The target is the chemotaxis protein CheX from Eubacteriales: MNLRIQEVFLLLIDQVLKDVTDQVGGIRLYRNDTLPSGEVCTMHATFEGGYHATLVLCAELPLLTRLAQRMLQQEHVSAQDIEDLAKEYFNVICGHIAVGLFRAEHISSRFSVPHASVGSYTPEKDTDAQSVLNYVSDQNENAQIIHCVLNESKSIKE

The starting nanobody, numbered sequentially along its chain: QVQLVESGGGLVQPGGRLRLSCAASGFTSNSYFVQWYRQSPGTERELVAAIVVFDGLSDYGDSVKGRFTISRDNAKTTVYLEMNSLKPEDTATYYCSAQYRGNRYWGRGTQVTVSS

This is the structural model for those sequences.
Amino acid sequence: MNLRIQEVFLLLIDQVLKDVTDQVGGIRLYRNDTLPSGEVCTMHATFEGGYHATLVLCAELPLLTRLAQRMLQQEHVSAQDIEDLAKEYFNVICGHIAVGLFRAEHISSRFSVPHASVGSYTPEKDTDAQSVLNYVSDQNENAQIIHCVLNESKSIKE
Amino acid sequence: QVQLVESGGGLVQPGGRLRLSCAASGFTSNSYFVQWYRQSPGTERELVAAIVVFDGLSDYGDSVKGRFTISRDNAKTTVYLEMNSLKPEDTATYYCSAQYRGNRYWGRGTQVTVSS
Repeated sequence: MNLRIQEVFLLLIDQVLKDVTDQVGGIRLYRNDTLPSGEVCTMHATFEGGYHATLVLCAELPLLTRLAQRMLQQEHVSAQDIEDLAKEYFNVICGHIAVGLFRAEHISSRFSVPHASVGSYTPEKDTDAQSVLNYVSDQNENAQIIHCVLNESKSIKE
Repeated sequence: QVQLVESGGGLVQPGGRLRLSCAASGFTSNSYFVQWYRQSPGTERELVAAIVVFDGLSDYGDSVKGRFTISRDNAKTTVYLEMNSLKPEDTATYYCSAQYRGNRYWGRGTQVTVSS
């Protein structure tokens, strides 16, 4: 994989994640070294076309709960609301990254339908994880985004 | 209940104009991502334009940049592809695709034929 394209993708990830989270949910994210813990919502998508990579966002459940509350303008949100809105939120993130790649590098890409699930956080242990970025929110909720480049031009679906 | 319906295709002379619509019925939010593709017989499907419906961020394939404009009307839950300065090589079936709430939807396609 072209290292220049990977660097552009990483800059887009950081920029898009912060901007979309603020724009959609009014939630500010800052870079940090603290890992998520406890119950998390994990969102996954695979990019295909001119750039092949997986993108996984893992966020502590209170963060996604606040996001869902703001997206629905309701105090009470169900577990189903959180999963549905996590998929929508991640869809916006991936869409911005895809457009950003096209603008910056003329790379046409598409991404798989985002998946979202709630469960206990499991630290990424060993893989070809190309980049791991950790974040903390304005209310001390942790999130982690993991980017893995796929060099064989094939899709990986979780 | 939830579906995409394309309209606006047809026969037009070179240099002409068409406006395609992709109506997203049953969508209740603007958090979806729309792509227009086109395909001619014997060719691979080509990405023509894309739009993040939430805020309107969009871009275009090189072959149509400057001639086509993608836009959305969130009140009508509809995405448009305005095609100007049409050429014979724009002849294709045009498909809209949307990703919404964990699903990917496709329209049935609309034919655009540019011929004198």

The structures and binding effects below are computed, so treat them as plausible estimates that nobody has measured.

The first variant makes two changes in CDR2, Phe54Ser and Leu57Ser. In the starting parent, Phe54 rests against the target's Gln23 and Val24, and Leu57 lies along its helical residues His96, Val99 and Arg103. Predicted affinity falls sharply, and the parent stays. No reliable bound structure emerges. Two small serines probably leave too much surface uncovered, though their effects can't be separated.

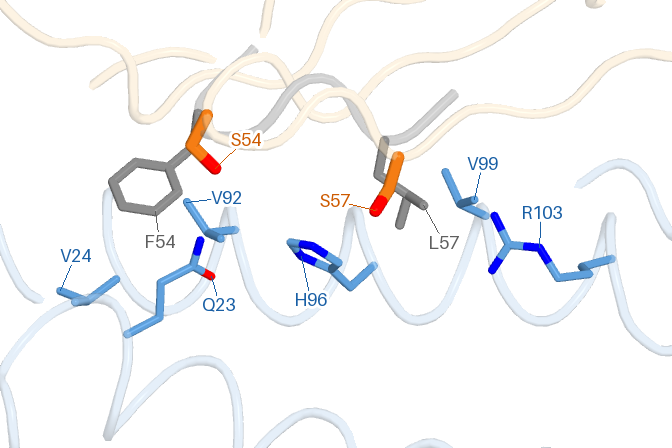
Phe54Ser and Leu57Ser near target Gln23, Val24, His96 and Arg103, with old side chains in gray, new ones in orange and target residues in blue. Only one of the repeated predictions is pictured each time, with dashes for its possible hydrogen bonds; a bond that most other predictions lack is treated as absent in the text.

Ser31Tyr and Phe33Thr are both in CDR1. Ser31 hydrogen-bonds to the target's Glu88 and, through its backbone, to Asn91, while Phe33 covers target Gly95 and Phe111. The pair is expected to hurt badly and is dropped. The binding geometry becomes uncertain. A glycine in a helix leaves a hollow that a ring can fill and threonine probably can't, and tyrosine may also be too big for position 31.

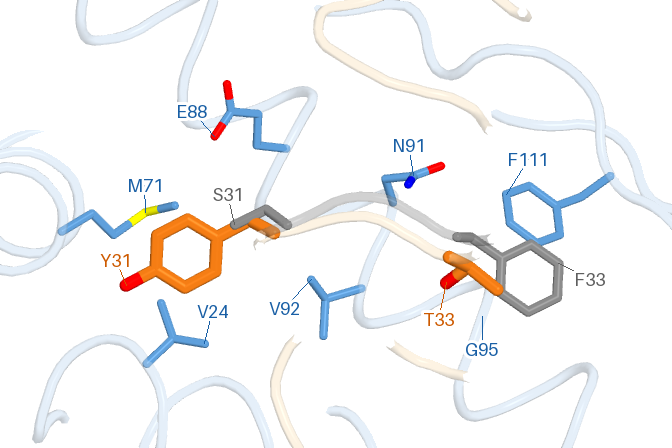
Ser31Tyr and Phe33Thr, shown with target Glu88, Asn91, Gly95 and Phe111.

Asp55Glu lengthens a CDR2 side chain that hydrogen-bonds to the target's His96. Predicted binding is reduced, so aspartate stays. The new contacts can't be read with confidence, but because the charge is the same, the likely issue is reach: an extra methylene could carry the carboxylate past its partner.

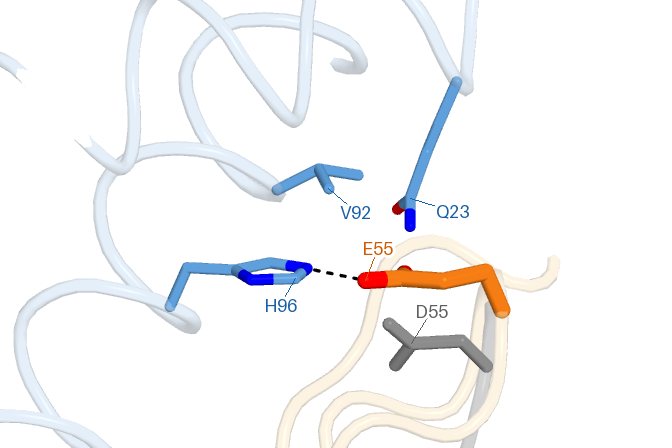
Asp55Glu beside target Gln23, Val92 and His96.

Leu57Asp puts an acid in place of the CDR2 leucine lying on target His96, Val99 and Arg103. Predicted affinity rises greatly, and this variant becomes the parent. Asp57 gives up the Val99 contact but hydrogen-bonds to His96 and forms a salt bridge with Arg103. The binder's Phe54 also gains contact with target Val92. A carboxylate probably suits the histidine and arginine better because it pairs with polar groups that leucine can only cover.

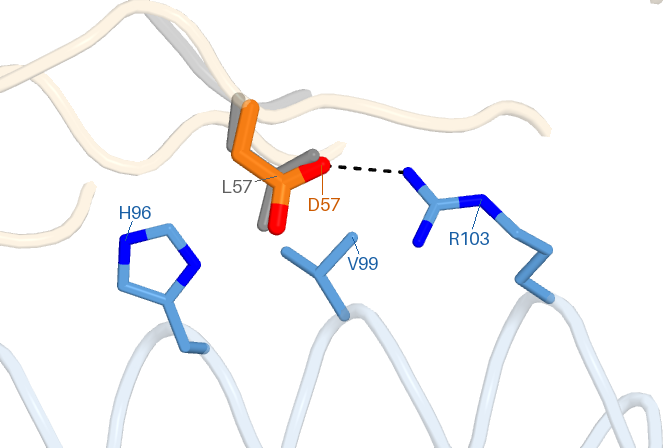
Leu57Asp with target His96, Val99 and Arg103.

On that parent come Phe54Leu in CDR2 and Arg104Glu in CDR3. Phe54 touches the target's Gln23, Val24 and Val92, and Arg104 sits against its Arg110. Predicted binding is improved, and both changes join Asp57 in the new parent. Leu54 keeps only the Val92 contact, Glu104 forms a salt bridge with Arg110, and the binder's Asp55 gains a hydrogen bond to Gln23. Turning two like charges into an attracting pair is a plausible reason, but neither change is tested alone.

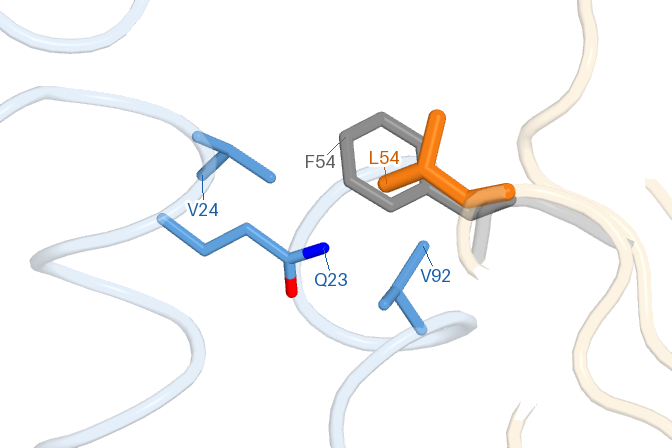
Phe54Leu next to target Gln23, Val24 and Val92.

Asp57Ile and Ser58Thr alter neighbors in CDR2. Asp57 bonds with target His96 and Arg103, and the backbone of Ser58 hydrogen-bonds to that same arginine. There is a large fall in predicted affinity, and the parent is retained. Although the complex can't be modelled reliably, isoleucine cannot make aspartate's polar bonds, which makes it the likelier cause. Threonine may contribute too.

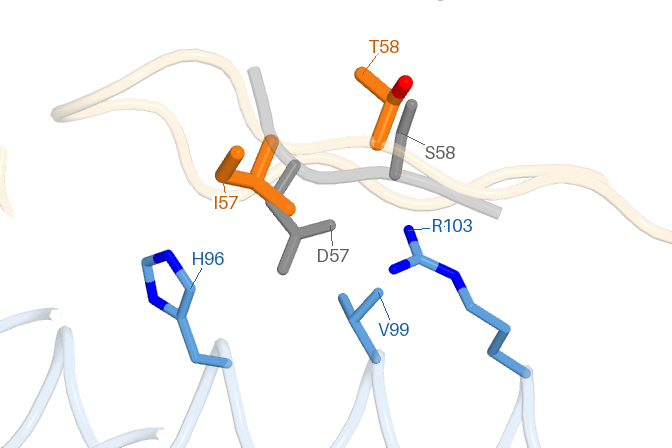
Asp57Ile and Ser58Thr alongside target His96, Val99 and Arg103.

Val52Ser changes a CDR2 residue that sits on the target's Gly95 and His96. This alone is expected to hurt a great deal, so valine stays. No dependable binding mode is found. Valine presumably provides a snug nonpolar fit against the helix, where serine would fill less space and might bury an unpaired hydroxyl.

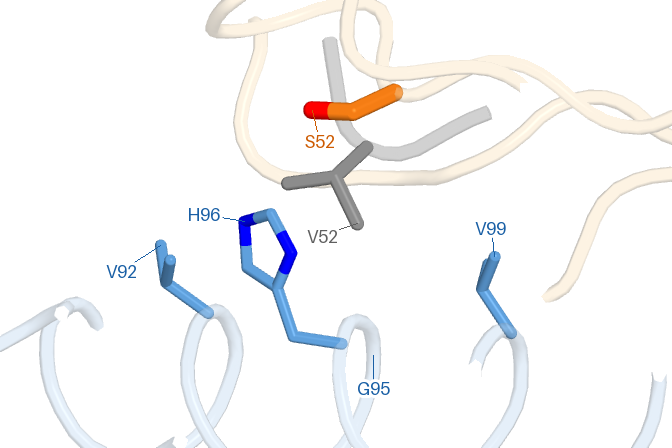
Val52Ser among target Val92, Gly95, His96 and Val99.

The next variant combines Phe33Val and Asp55Leu. In the current parent, Phe33 contacts target Gly95, Ala98, Val99 and Phe111, while Asp55 hydrogen-bonds to target Gln23 and His96. Predicted binding is much reduced, and neither change is kept. The nanobody's placement is unclear, so the cause could be the missing ring, leucine's inability to form side-chain hydrogen bonds, or both.

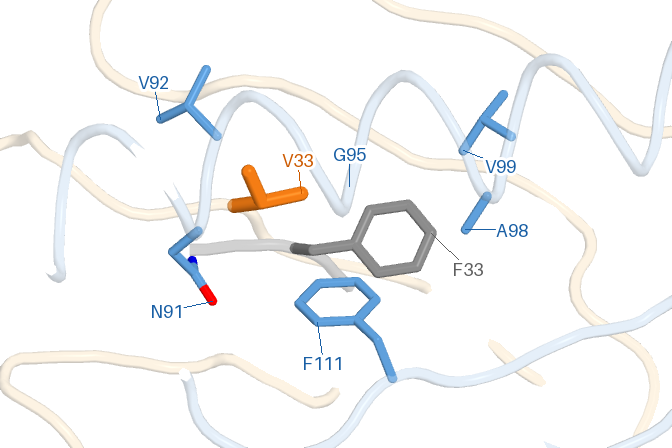
Phe33Val facing target Gly95, Ala98, Val99 and Phe111.

Ser31Ile in CDR1 comes with Gly102Ser in CDR3. Ser31 bonds to the target's Glu88 and Asn91, whereas Gly102 only grazes its Lys87, Asn91, Ser112 and Val113. Predicted affinity falls steeply, and the parent stands. Ile31 touches target Glu88 and Val92 without serine's hydrogen bonds, and the binder's Asp55 no longer presses against target Gln23. Ser102 does hydrogen-bond to Lys87 and the backbone of Val113. Those new bonds may not repay the losses at position 31, or the loop may need glycine's flexibility.

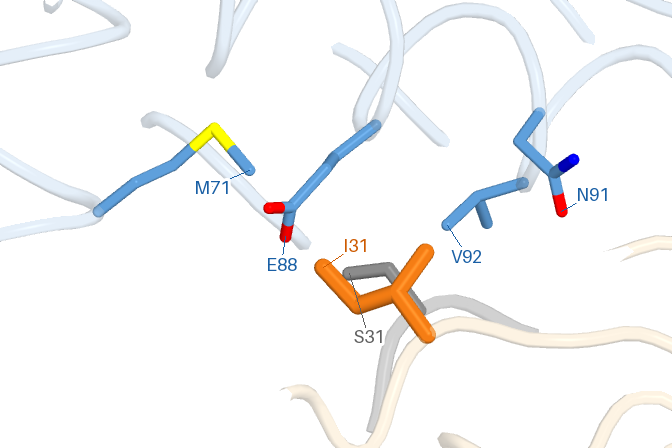
Ser31Ile with target Met71, Glu88, Asn91 and Val92.

Gln35His changes a CDR1 residue that hydrogen-bonds to the backbone of target Ser109, and Tyr100Asn changes a CDR3 residue that just brushes target Asn91. Together they are expected to hurt severely and are set aside. No trustworthy structure shows why. Histidine may miss the backbone that glutamine reaches, or tyrosine may support the shape of its own loop.

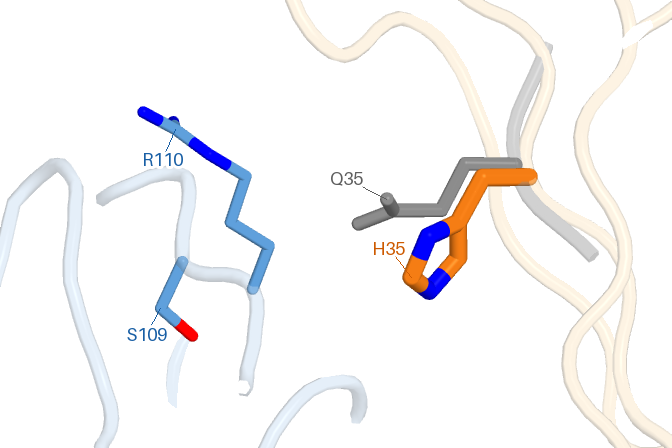
Gln35His near target Ser109 and Arg110.

Back in CDR2, Val52Pro and Asp55Asn replace the valine on target Gly95 and His96 and the aspartate bonded to target Gln23 and His96. Predicted binding is strongly reduced, leaving the parent in place. The bound arrangement is unresolved. Proline could distort the backbone, and asparagine, despite its similar shape, removes the charge and swaps a hydrogen-bond acceptor for a donor.

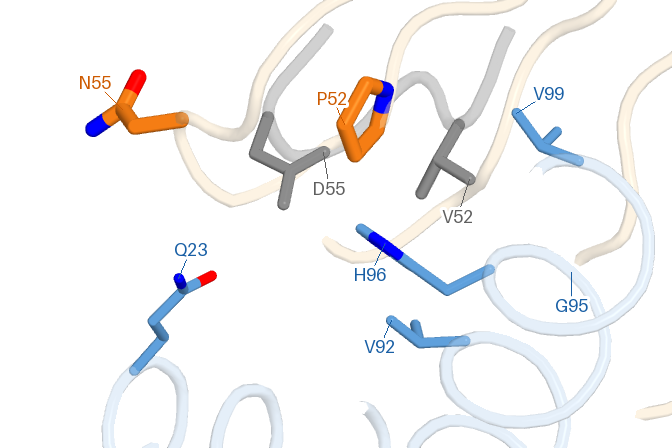
Val52Pro and Asp55Asn with target Gln23, Gly95 and His96.

Asn30Asp is paired with Asp55Gly. Asn30, in CDR1, has no consistent contact with CheX, while Asp55 links the target's Gln23 and His96. Predicted affinity falls a long way, and both changes are discarded. Asp30 still has no stable partner, Gly55 scarcely reaches Gln23, and the binder's Leu54 loses target Val92, although its Asp59 gains a hydrogen bond to the backbone of target Arg103. The lost contacts cluster around position 55, suggesting that glycine is the main cost.

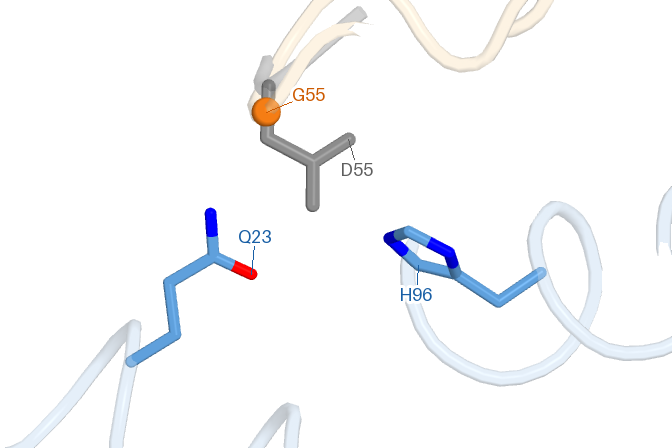
Asp55Gly beside target Gln23 and His96.

Val52Ala with Asp55Gly shortens both the side chain on target Gly95 and His96 and the one bonded to target Gln23 and His96. The combination is expected to hurt greatly and isn't carried forward. Its contacts can't be assigned reliably, but CDR2 probably loses both nonpolar fit and hydrogen bonding.

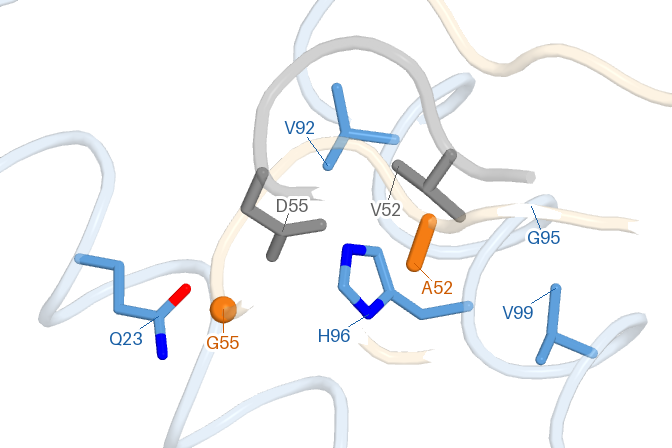
Val52Ala and Asp55Gly near target Gln23, Gly95 and His96.

Another variant joins Phe33Val to Asp55His, replacing the ring over target Gly95, Ala98, Val99 and Phe111 and the acid between target Gln23 and His96. Predicted binding is far weaker than the parent's, so neither is adopted. No clear binding mode appears. Histidine can hydrogen-bond, unlike the leucine tried earlier, but it may be too bulky here, or the valine at position 33 may dominate both results.

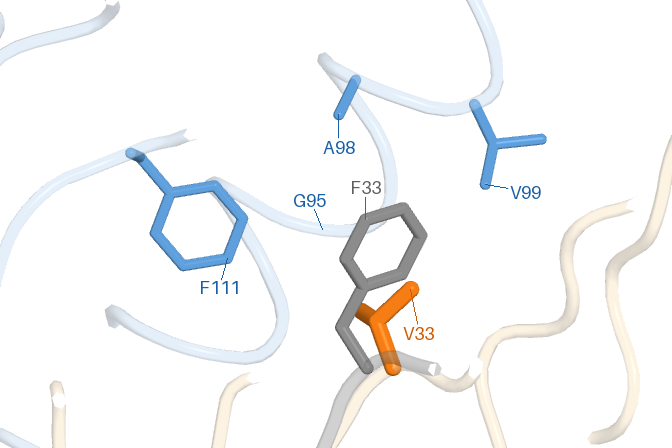
Phe33Val against target Gly95, Ala98, Val99 and Phe111.

Phe33Ser replaces that same ring, while Leu54Phe restores phenylalanine where leucine touches target Val92. Predicted affinity falls markedly, and the parent remains. Ser33 hardly meets target Gly95. Phe54 regains target Gln23 and Val24, but the binder's Asp55 loses Gln23 and its Gln35 loses the bond to target Ser109. Since an earlier parent accommodates Phe54, the emptied space at position 33 probably explains much of the drop.

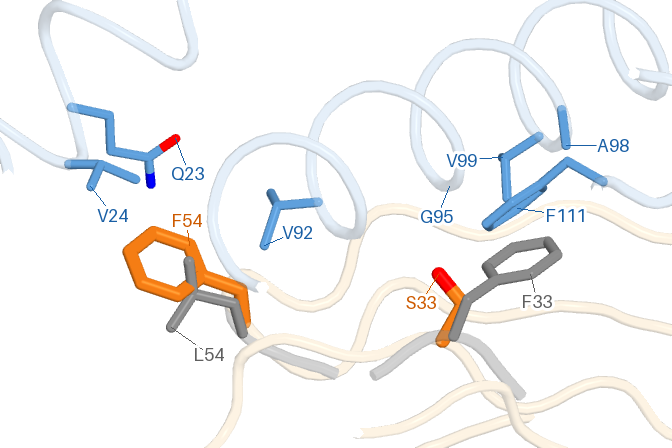
Phe33Ser and Leu54Phe with target Gln23, Val24, Val92, Gly95 and Phe111.

The best design overall carries Leu57Asp, Phe54Leu and Arg104Glu, and its predicted binding is much improved over the start: QVQLVESGGGLVQPGGRLRLSCAASGFTSNSYFVQWYRQSPGTERELVAAIVVLDGDSDYGDSVKGRFTISRDNAKTTVYLEMNSLKPEDTATYYCSAQYRGNEYWGRGTQVTVSS

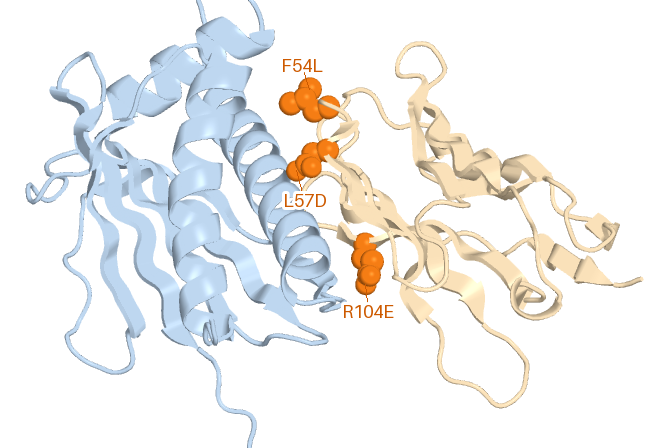
The final complex, with CheX in pale blue, the nanobody in pale orange and the side chains that differ from the start as orange spheres.

Against CheX, the predictions favor a nonpolar center surrounded by well-matched polar groups. The binder's Phe33 and Val52 cover the helix around target Gly95, with Leu54 on target Val92. Short acids at binder positions 55 and 57 engage target His96, with Asp55 also reaching Gln23, and Asp57 joining binder Asp59 in pairing with target Arg103. The binder's Ser29, Ser31 and Arg101 hold target Glu88, and its Gln35 and Gln99 hydrogen-bond to target Ser109 and Asn91, respectively. An acid at binder position 104 appears to suit target Arg110, though it is only tested together with Leu54.

The clearest things to avoid, judging from single changes, are serine at binder position 52, a longer acid at 55 and leucine in place of aspartate at 57. The predictions also disfavor every variant that shrinks Phe33, enlarges Ser31 or removes the charge of Asp55, although each of those includes a second change that may share the blame.